Biochemist: The target is a RidA family protein from Rhodococcus, with this sequence: MDEMRMSPFTPVATPLAPRMPESFSQGIVANGFVFSSGSVGIDPETGQREENFKEEVVRAIDNLEAVLKVAGSRLSAVVKTTCYLTDMELFSEFNEAYQSRVTVPLPSRTTVQTGLVGDLRFEIEAIALVVA

The starting design is a 77-residue minibinder: LSEEERLFLAWVRENPDFVERAQRGLAAALRRVGDWAEETGNAKAAAEVVVTAFEQFYAKLMRQFESDRAAARKRQQ

A model of the two together, with the target as the first chain:
């Protein structure tokens, strides 16, 4: 812990979101910002993806929020999101679920179509302000 | 109590299976937090993560309550 505070950035971790600690940090705090890894709609207890697509989006954002909170941030402090979809026909459902979770002022957003790991359909990463 | 709060509490009593599943999810999350706190030795971070686990539990109940309430209003139109 003390060694990490002397580095240019501070990793954060929470058991309330999926983690792969040998490969990457769930989030990094640097210069008053939080940089999250991509969050996906997997139950951190079971490793299972949500079957319903809107639930997959909500779960991914809940996992992101858990990382933000341990970093001294919150969902309302997010300034930028990058959203990844495997199929643009999912855009309307994605947008509905996304809007149910984000708050004003809305973060800036990029949405792209791309392949994702396994059977995932959605992934989100964020840049947020540290507020605590 | 406000009308919203009264309706939510009634919904909780009327949906014991959903609430029990959510409670089991909370218990599993708290067990993971305890294991993680022991592994890392970081009791302060664990306390903050516990708060998040409870917030997630209440948010899950609230989202389902609001969904059921919206469906019920639609059936009455």
């Amino acid at each position: 812990m003390d060694e990490m505070r002397m580095s240019p950035f501070t990793p954060v971790a929470t058991p309330l979101a999926p983690r792969m600690p040998e490969s990457f940090s769930q989030g990094i705090v640097a210069n008053g910002f939080v940089f999250s890894s991509g969050s996906v709609g997997i139950d951190p207890e079971t490793g299972q993806r949500e079957e319903n697509f809107k639930e997959e989006v909500v779960r991914a954002i809940d996992n992101l929020e858990a990382v933000l909170k341990v970093a001294g941030s919150r969902l309302s402090a997010v300034v930028k999101t990058t959203c990844y979809l495997t199929d643009m026909e999912l855009f309307s459902e994605f947008n509905e679920a996304y809007q149910s979770r984000v708050t004003v002022p809305l973060p800036s957003r990029t949405t792209v179509q791309t392949g994702l790991v396994g059977d995932l359909r959605f992934e989100i990463e964020a840049i947020a302000l540290v507020v605590a | 109590l406000s009308e919203e709060e009264r309706l939510f509490l009634a919904w909780v009593r009327e949906n014991p299976d959903f609430v029990e599943r959510a409670q089991r999810g909370l218990a599993a999350a708290l067990r993971r937090v305890g294991d993680w706190a022991e592994e890392t030795g970081n009791a302060k971070a664990a306390a903050e993560v516990v708060v998040t686990a409870f917030e997630q539990f209440y948010a899950k109940l609230m989202r389902q309550f609001e969904s059921d309430r919206a469906a019920a209003r639609k059936r009455q139109q």

Where do they meet?

Structural biologist: The binder's second helix lies against target loops, with Val33 and Trp36 on the target's Pro15. Its third helix covers the target's Leu16 and reaches a helical surface bearing Asp62, Ala66 and Lys69. Salt bridges flank this nonpolar patch. All the structures and binding effects here are computed, not measured.

Biochemist: Taking that design as the parent sequence, what does A29G/R32K/R63K do?

Structural biologist: It is predicted to bind far worse. In the parent, binder Arg32 hydrogen-bonds to the target's Pro15 backbone and pairs with its Glu45, while binder Arg63 pairs with target Asp62. The variant has no reliable placement. Lysine keeps the charge but lacks arginine's reach and branched hydrogen-bonding group, and Gly29 may loosen the second helix.

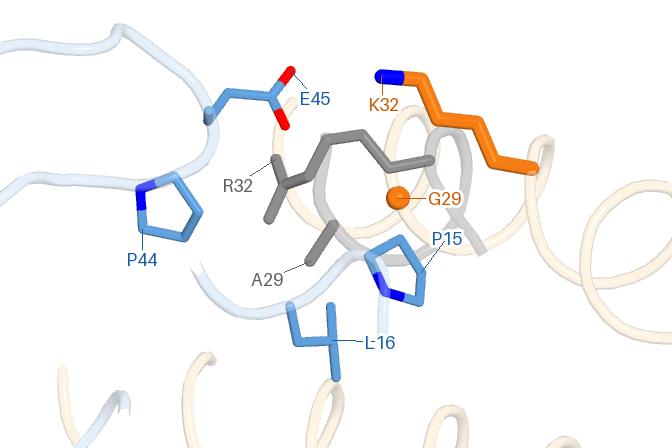
R32K and A29G near target Pro15, Leu16 and Glu45, with old side chains gray, new ones orange and target residues blue. These views use one predicted model apiece and draw its polar contacts as dashes; only those that persist from model to model count as bonds in the text.

Biochemist: What about R32M/A53M/Q56F?

Structural biologist: This is a much poorer predicted binder, and its position is uncertain. Methionine cannot make the polar bonds of binder Arg32. On the third helix, Ala53 rests against target Leu16 and Gln56 only grazes the target, so larger groups there might crowd the interface.

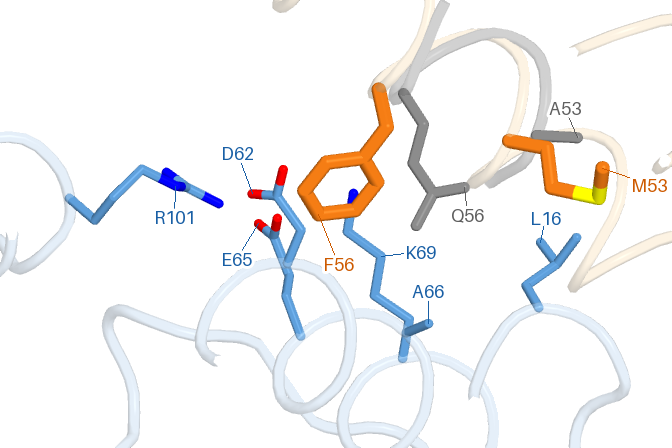
Q56F and A53M overlaid on the parent's pose, near target Leu16, Asp62 and Ala66.

Biochemist: And A29G/R32F/N42H?

Structural biologist: Predicted binding is far worse, with no convincing complex. Phenylalanine offers no charge to the target's Glu45, and glycine again replaces a helix-friendly alanine near target Leu16. Binder Asn42, in a loop, has no consistent contact to lose.

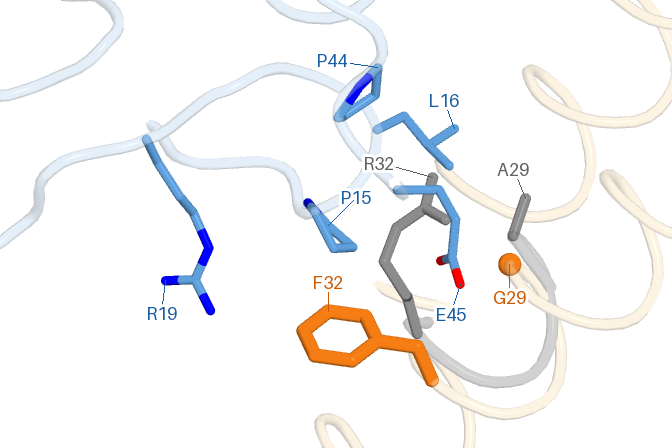
R32F and A29G overlaid on the parent's pose, near target Pro15, Leu16 and Glu45.

Biochemist: How does A28K/A53G/E55Q fare?

Structural biologist: It is predicted to bind much worse. Binder Ala28 touches target Glu45, so lysine could in principle add a charge pair, but no dependable pose emerges. Glycine removes the methyl facing target Leu16, and glutamine removes the charge that binder Glu55 offers target Lys69.

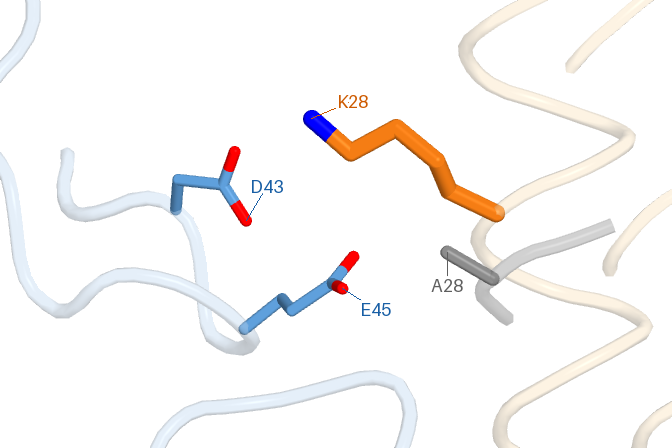
A28K beside target Asp43 and Glu45.

Biochemist: What happens with A28M/E39D/A53M?

Structural biologist: The result is a far poorer predicted binder, without a settled position. Methionines replace the small binder side chains against target Glu45 and Leu16, where room may be limited. Aspartate also shortens binder Glu39, possibly straining its salt bridge to target Arg19.

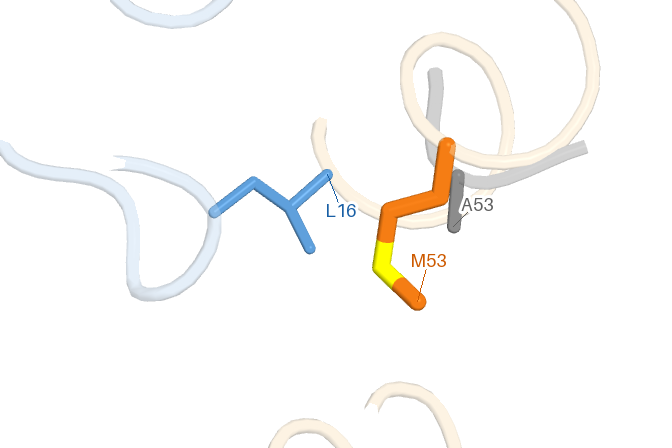
A53M overlaid on the parent's pose, beside target Leu16.

Biochemist: And A28R/E39S/E55N?

Structural biologist: It too is predicted to bind far worse. The binder gives up the acids that pair with target Arg19 and Lys69. Arginine at 28 might suit the acidic target loop nearby, but the complex is too uncertain to show any such pairing.

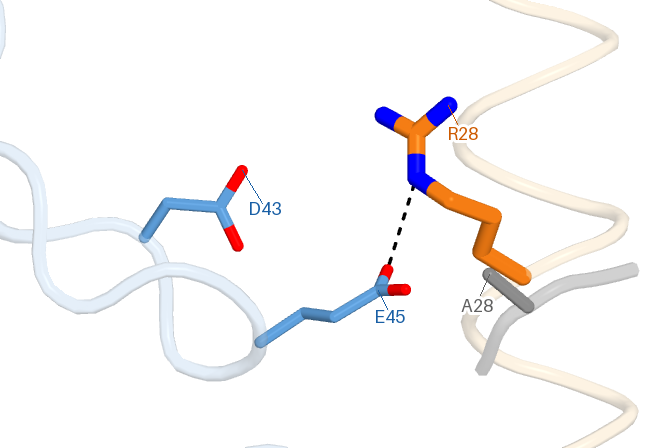
A28R beside target Asp43 and Glu45.

Biochemist: What does V33A/Q56A/R63E give?

Structural biologist: A much poorer predicted binder, which cannot be placed with confidence. The alanines trim binder Val33, which lies on target Pro15, and the lightly engaged Gln56. Binder Arg63 sits between opposite charges, the target's Asp62 and Arg101, so glutamate may just exchange one repulsion for another.

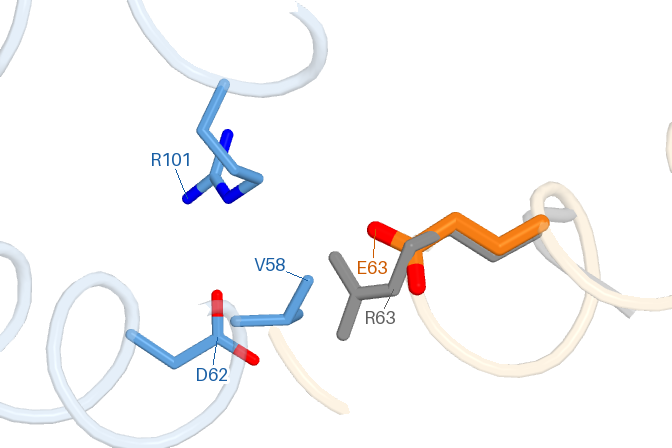
R63E overlaid on the parent's pose, near target Val58, Asp62 and Arg101.

Biochemist: How about R32K/E39K/E55D?

Structural biologist: This variant is predicted to bind far worse, and no clear arrangement appears. The changes alter the binder's partners for target Glu45, Arg19 and Lys69. Lys39 would face Arg19 with a like charge, while Lys32 and Asp55 keep their charges on shorter side chains.

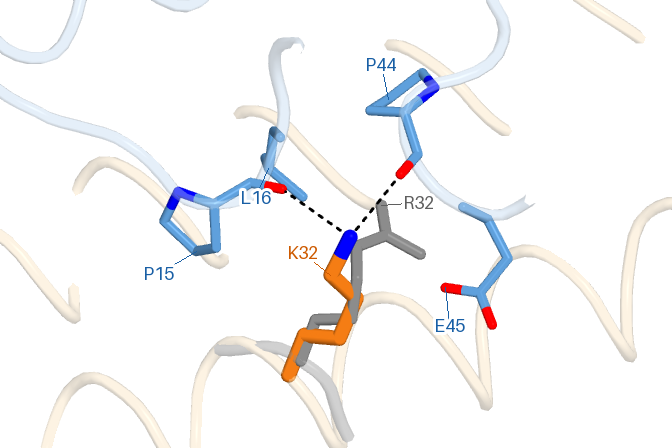
R32K near target Pro15, Pro44 and Glu45.

Biochemist: And A28V/N42S/R63P?

Structural biologist: Again the variant is a far poorer predicted binder, with its docking unresolved. Proline removes the binder's contacts with target Val58 and Asp62 and probably distorts the third helix. Valine adds branching beside target Glu45, and the loop serine replaces a residue with no regular target contact.

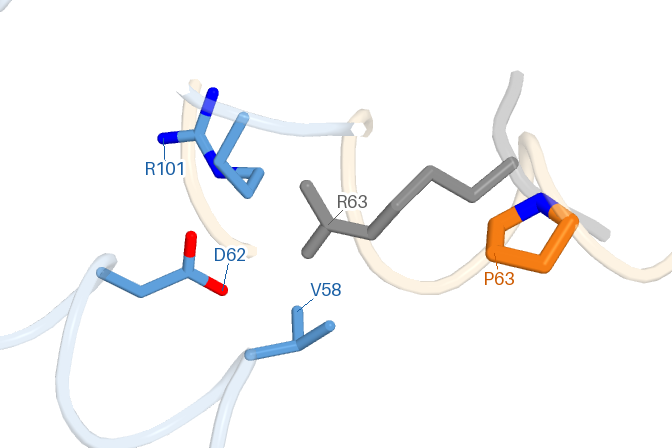
R63P overlaid on the parent's pose, near target Val58, Asp62 and Arg101.

Biochemist: What comes of R32K/T52I/R63D?

Structural biologist: It is predicted to bind much worse, with no trustworthy pose. Binder Thr52 nestles among target Leu16, Ala66 and Lys69, where isoleucine seems chemically reasonable. But Arg32 is replaced too, and Asp63 would put an acid near the target's Asp62, so isoleucine cannot be judged separately.

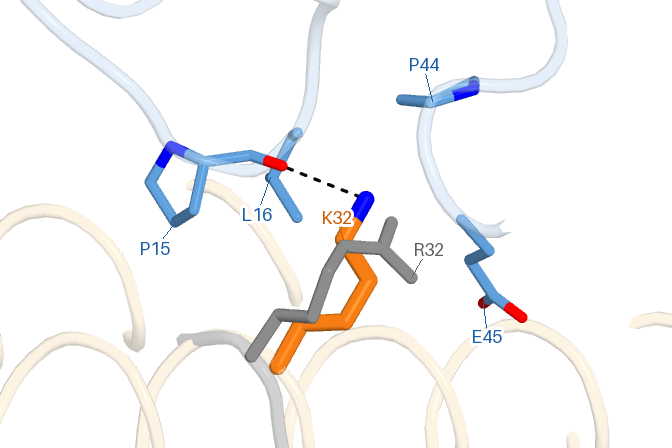
R32K beside target Pro15, Leu16 and Glu45.

Biochemist: What about W36D/K44E/V49N?

Structural biologist: It is predicted to bind better, and becomes the parent sequence. Binder Asp36 keeps tryptophan's contact with target Pro15 and adds a salt bridge to Arg19. Binder Val49 lay on target Pro15 and Leu16; asparagine stays on Leu16 and hydrogen-bonds to Thr14. Position 44 has no steady contact either way. Elsewhere, binder Glu48 now meets target Lys69, while Ala53 eases away from Leu16. Polar partners for the loop plausibly explain the gain, though no change is isolated.

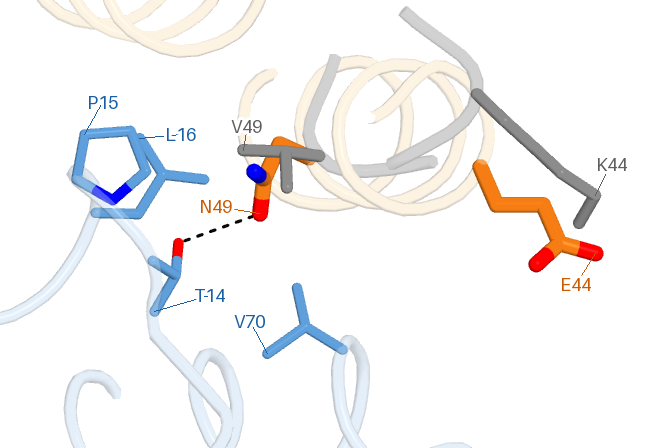
V49N and K44E with target Thr14, Pro15, Leu16 and Val70.

Biochemist: From that parent, what does D36E/E48D/N49I do?

Structural biologist: It is a far poorer predicted binder. Binder Glu36 keeps the aspartate's contacts, but the shorter Asp48 no longer reaches target Lys69. Ile49 lies against target Pro15, Leu16 and Val70 and gives up the hydrogen bond to Thr14. Binder Ala53 regains target Leu16 as Val33 loses it. The lost hydrogen bond may matter, but the contacts do not fully explain so large a drop.

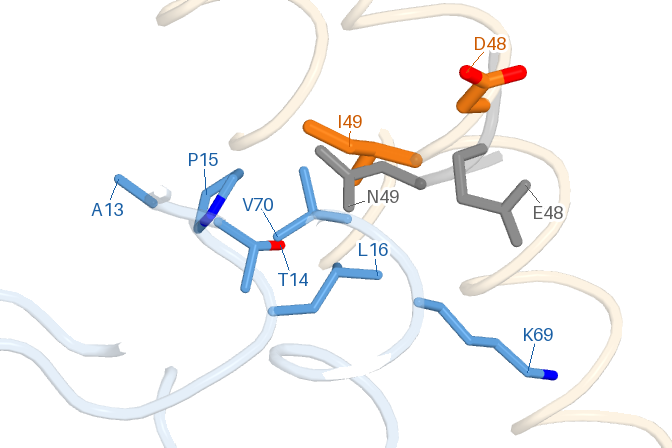
N49I and E48D near target Thr14, Leu16, Lys69 and Val70.

Biochemist: And R32E/V33A/R63M?

Structural biologist: Predicted binding is much worse, and the binder finds no definite position. Glu32 would confront target Glu45 with a like charge. Alanine shrinks binder Val33, which in this parent lies on target Leu16, and Met63 cannot pair with target Asp62.

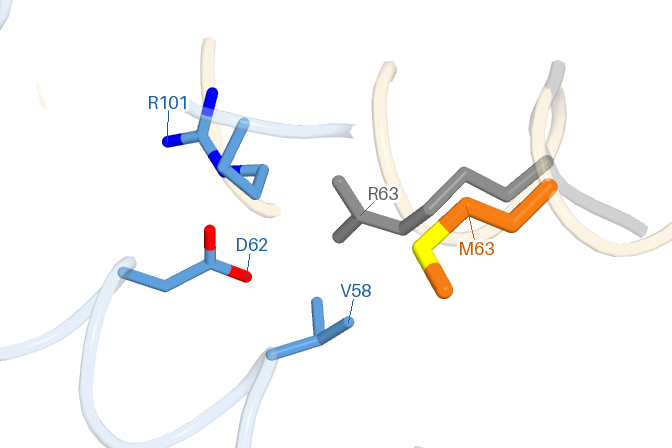
R63M overlaid on the parent's pose, near target Val58, Asp62 and Arg101.

Biochemist: How does N49A/A53L/R63K fare?

Structural biologist: It is predicted to bind far worse, leaving the complex uncertain. Alanine cannot make binder Asn49's hydrogen bond to target Thr14. Binder Ala53 only brushes target Leu16, but that need not mean there is room for leucine. Lys63 preserves the charge facing target Asp62, though perhaps not the geometry.

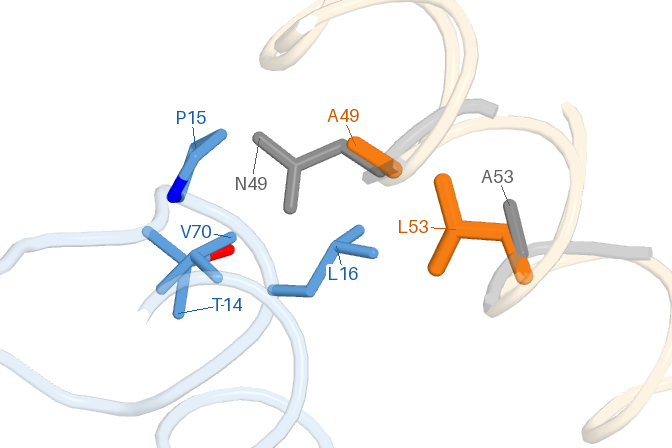
N49A and A53L overlaid on the parent's pose, near target Thr14, Pro15 and Leu16.

Biochemist: What happens with A28G/A29V/A53K?

Structural biologist: This makes a much poorer predicted binder, lacking a credible pose. Glycine removes the binder methyl against target Glu45, and both glycine and valine favor helix less than alanine does. Val29 and Lys53 add bulk near the nonpolar target Leu16, and lysine brings a charge as well.

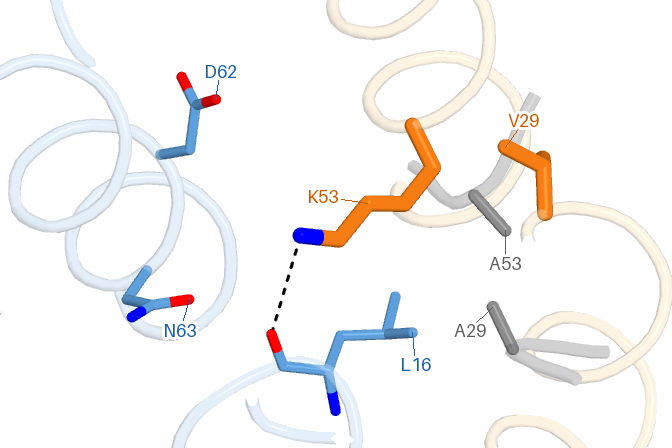
A53K and A29V near target Leu16, Asp62 and Asn63.

Biochemist: And E48T/A53E/K60E?

Structural biologist: The variant is predicted to bind far worse and has no firm placement. Binder Lys60 lies near target Arg59, so glutamate might relieve a repulsion. However, threonine may fall short of target Lys69, which binder Glu48 touches, and Glu53 would put a charge beside target Leu16.

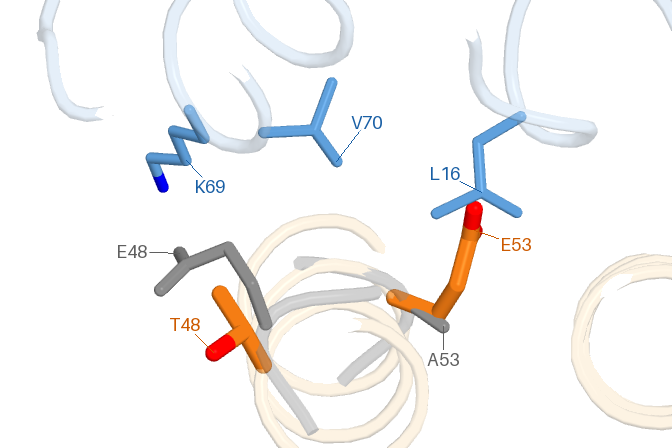
E48T and A53E overlaid on the parent's pose, near target Leu16, Lys69 and Val70.

Biochemist: What does V33L/N49L/Q56K give?

Structural biologist: A far poorer predicted binder, whose orientation is unclear. The leucines put more hydrocarbon around target Leu16, but at the cost of binder Asn49's bond to Thr14. Lysine replaces binder Gln56, which in this parent hydrogen-bonds to the target's Asp62 backbone, and might be repelled by target Lys69.

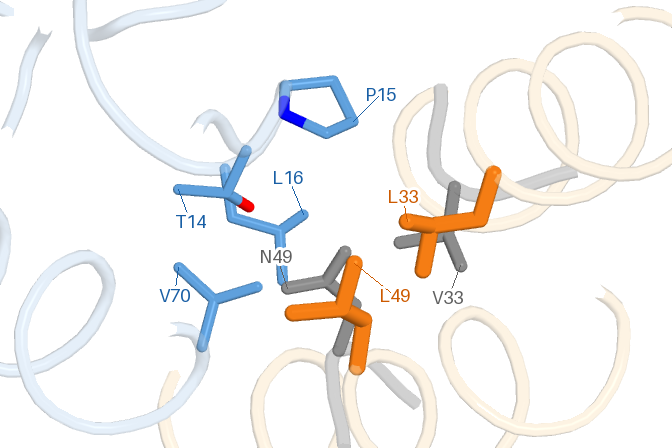
N49L and V33L near target Thr14, Pro15, Leu16 and Val70.

Biochemist: What about E48I/T52V/Q56M?

Structural biologist: It is predicted to bind better, so these changes are kept. Binder position 48 moves from target Lys69 to Val70. Val52 keeps threonine's contact with target Leu16 and trades Ala66 for Lys69 and Val70. Met56 gives up the backbone hydrogen bond but stretches along target Asp62, Glu65, Ala66 and Lys69. Binder Arg32 shifts its packing from target Glu45 to Pro44, and binder Lys60's close approach to target Arg59 disappears. Together, the changes probably give better nonpolar cover of the target helix, including the hydrocarbon stems of its charged residues.

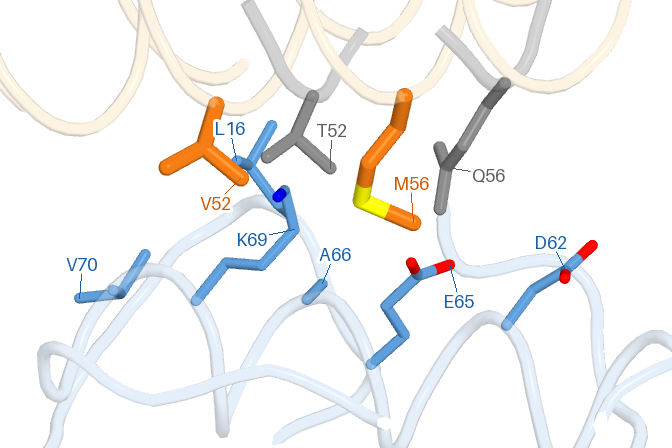
T52V and Q56M near target Leu16, Asp62, Glu65, Ala66, Lys69 and Val70.

Biochemist: Which design is best overall?

Structural biologist: That last variant, which carries W36D/K44E/E48I/V49N/T52V/Q56M. It is predicted to bind far better than the start, with a confidently modelled interface. Its sequence is: LSEEERLFLAWVRENPDFVERAQRGLAAALRRVGDDAEETGNAEAAAINVVVAFEMFYAKLMRQFESDRAAARKRQQ

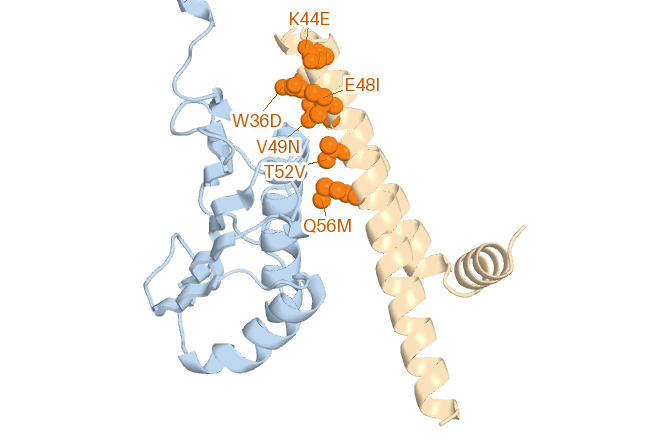
The final complex, with the target pale blue, the binder pale orange and side chains that differ from the start as orange spheres.

Biochemist: So what does this target want from a binder?

Structural biologist: The predictions favor polar partners for its loops and nonpolar cover for its helix. At the loops, that means binder Arg32 for the target's Pro15 backbone and Glu45, an acid at binder 36 for target Arg19, and binder Asn49 for target Thr14. Binder Val33 and Ala53 rest on target Leu16. Along the helix, binder Ile48 and Val52 cover target Val70, the flexible Met56 spans target Asp62 to Lys69, and binder Glu55 pairs with that lysine.

The predictions disfavor replacing binder Arg32, even with lysine, altering the alanines at 28, 29 and 53, shortening or neutralizing Glu55, or making position 49 nonpolar. No replacement for binder Arg63 appears in an improved variant either, despite its nearness to target Arg101. Because the changes always come in groups, these preferences are inferences. The best-supported pattern keeps the small residues small and leaves the loops' polar partners in place while extending nonpolar contact along the target helix.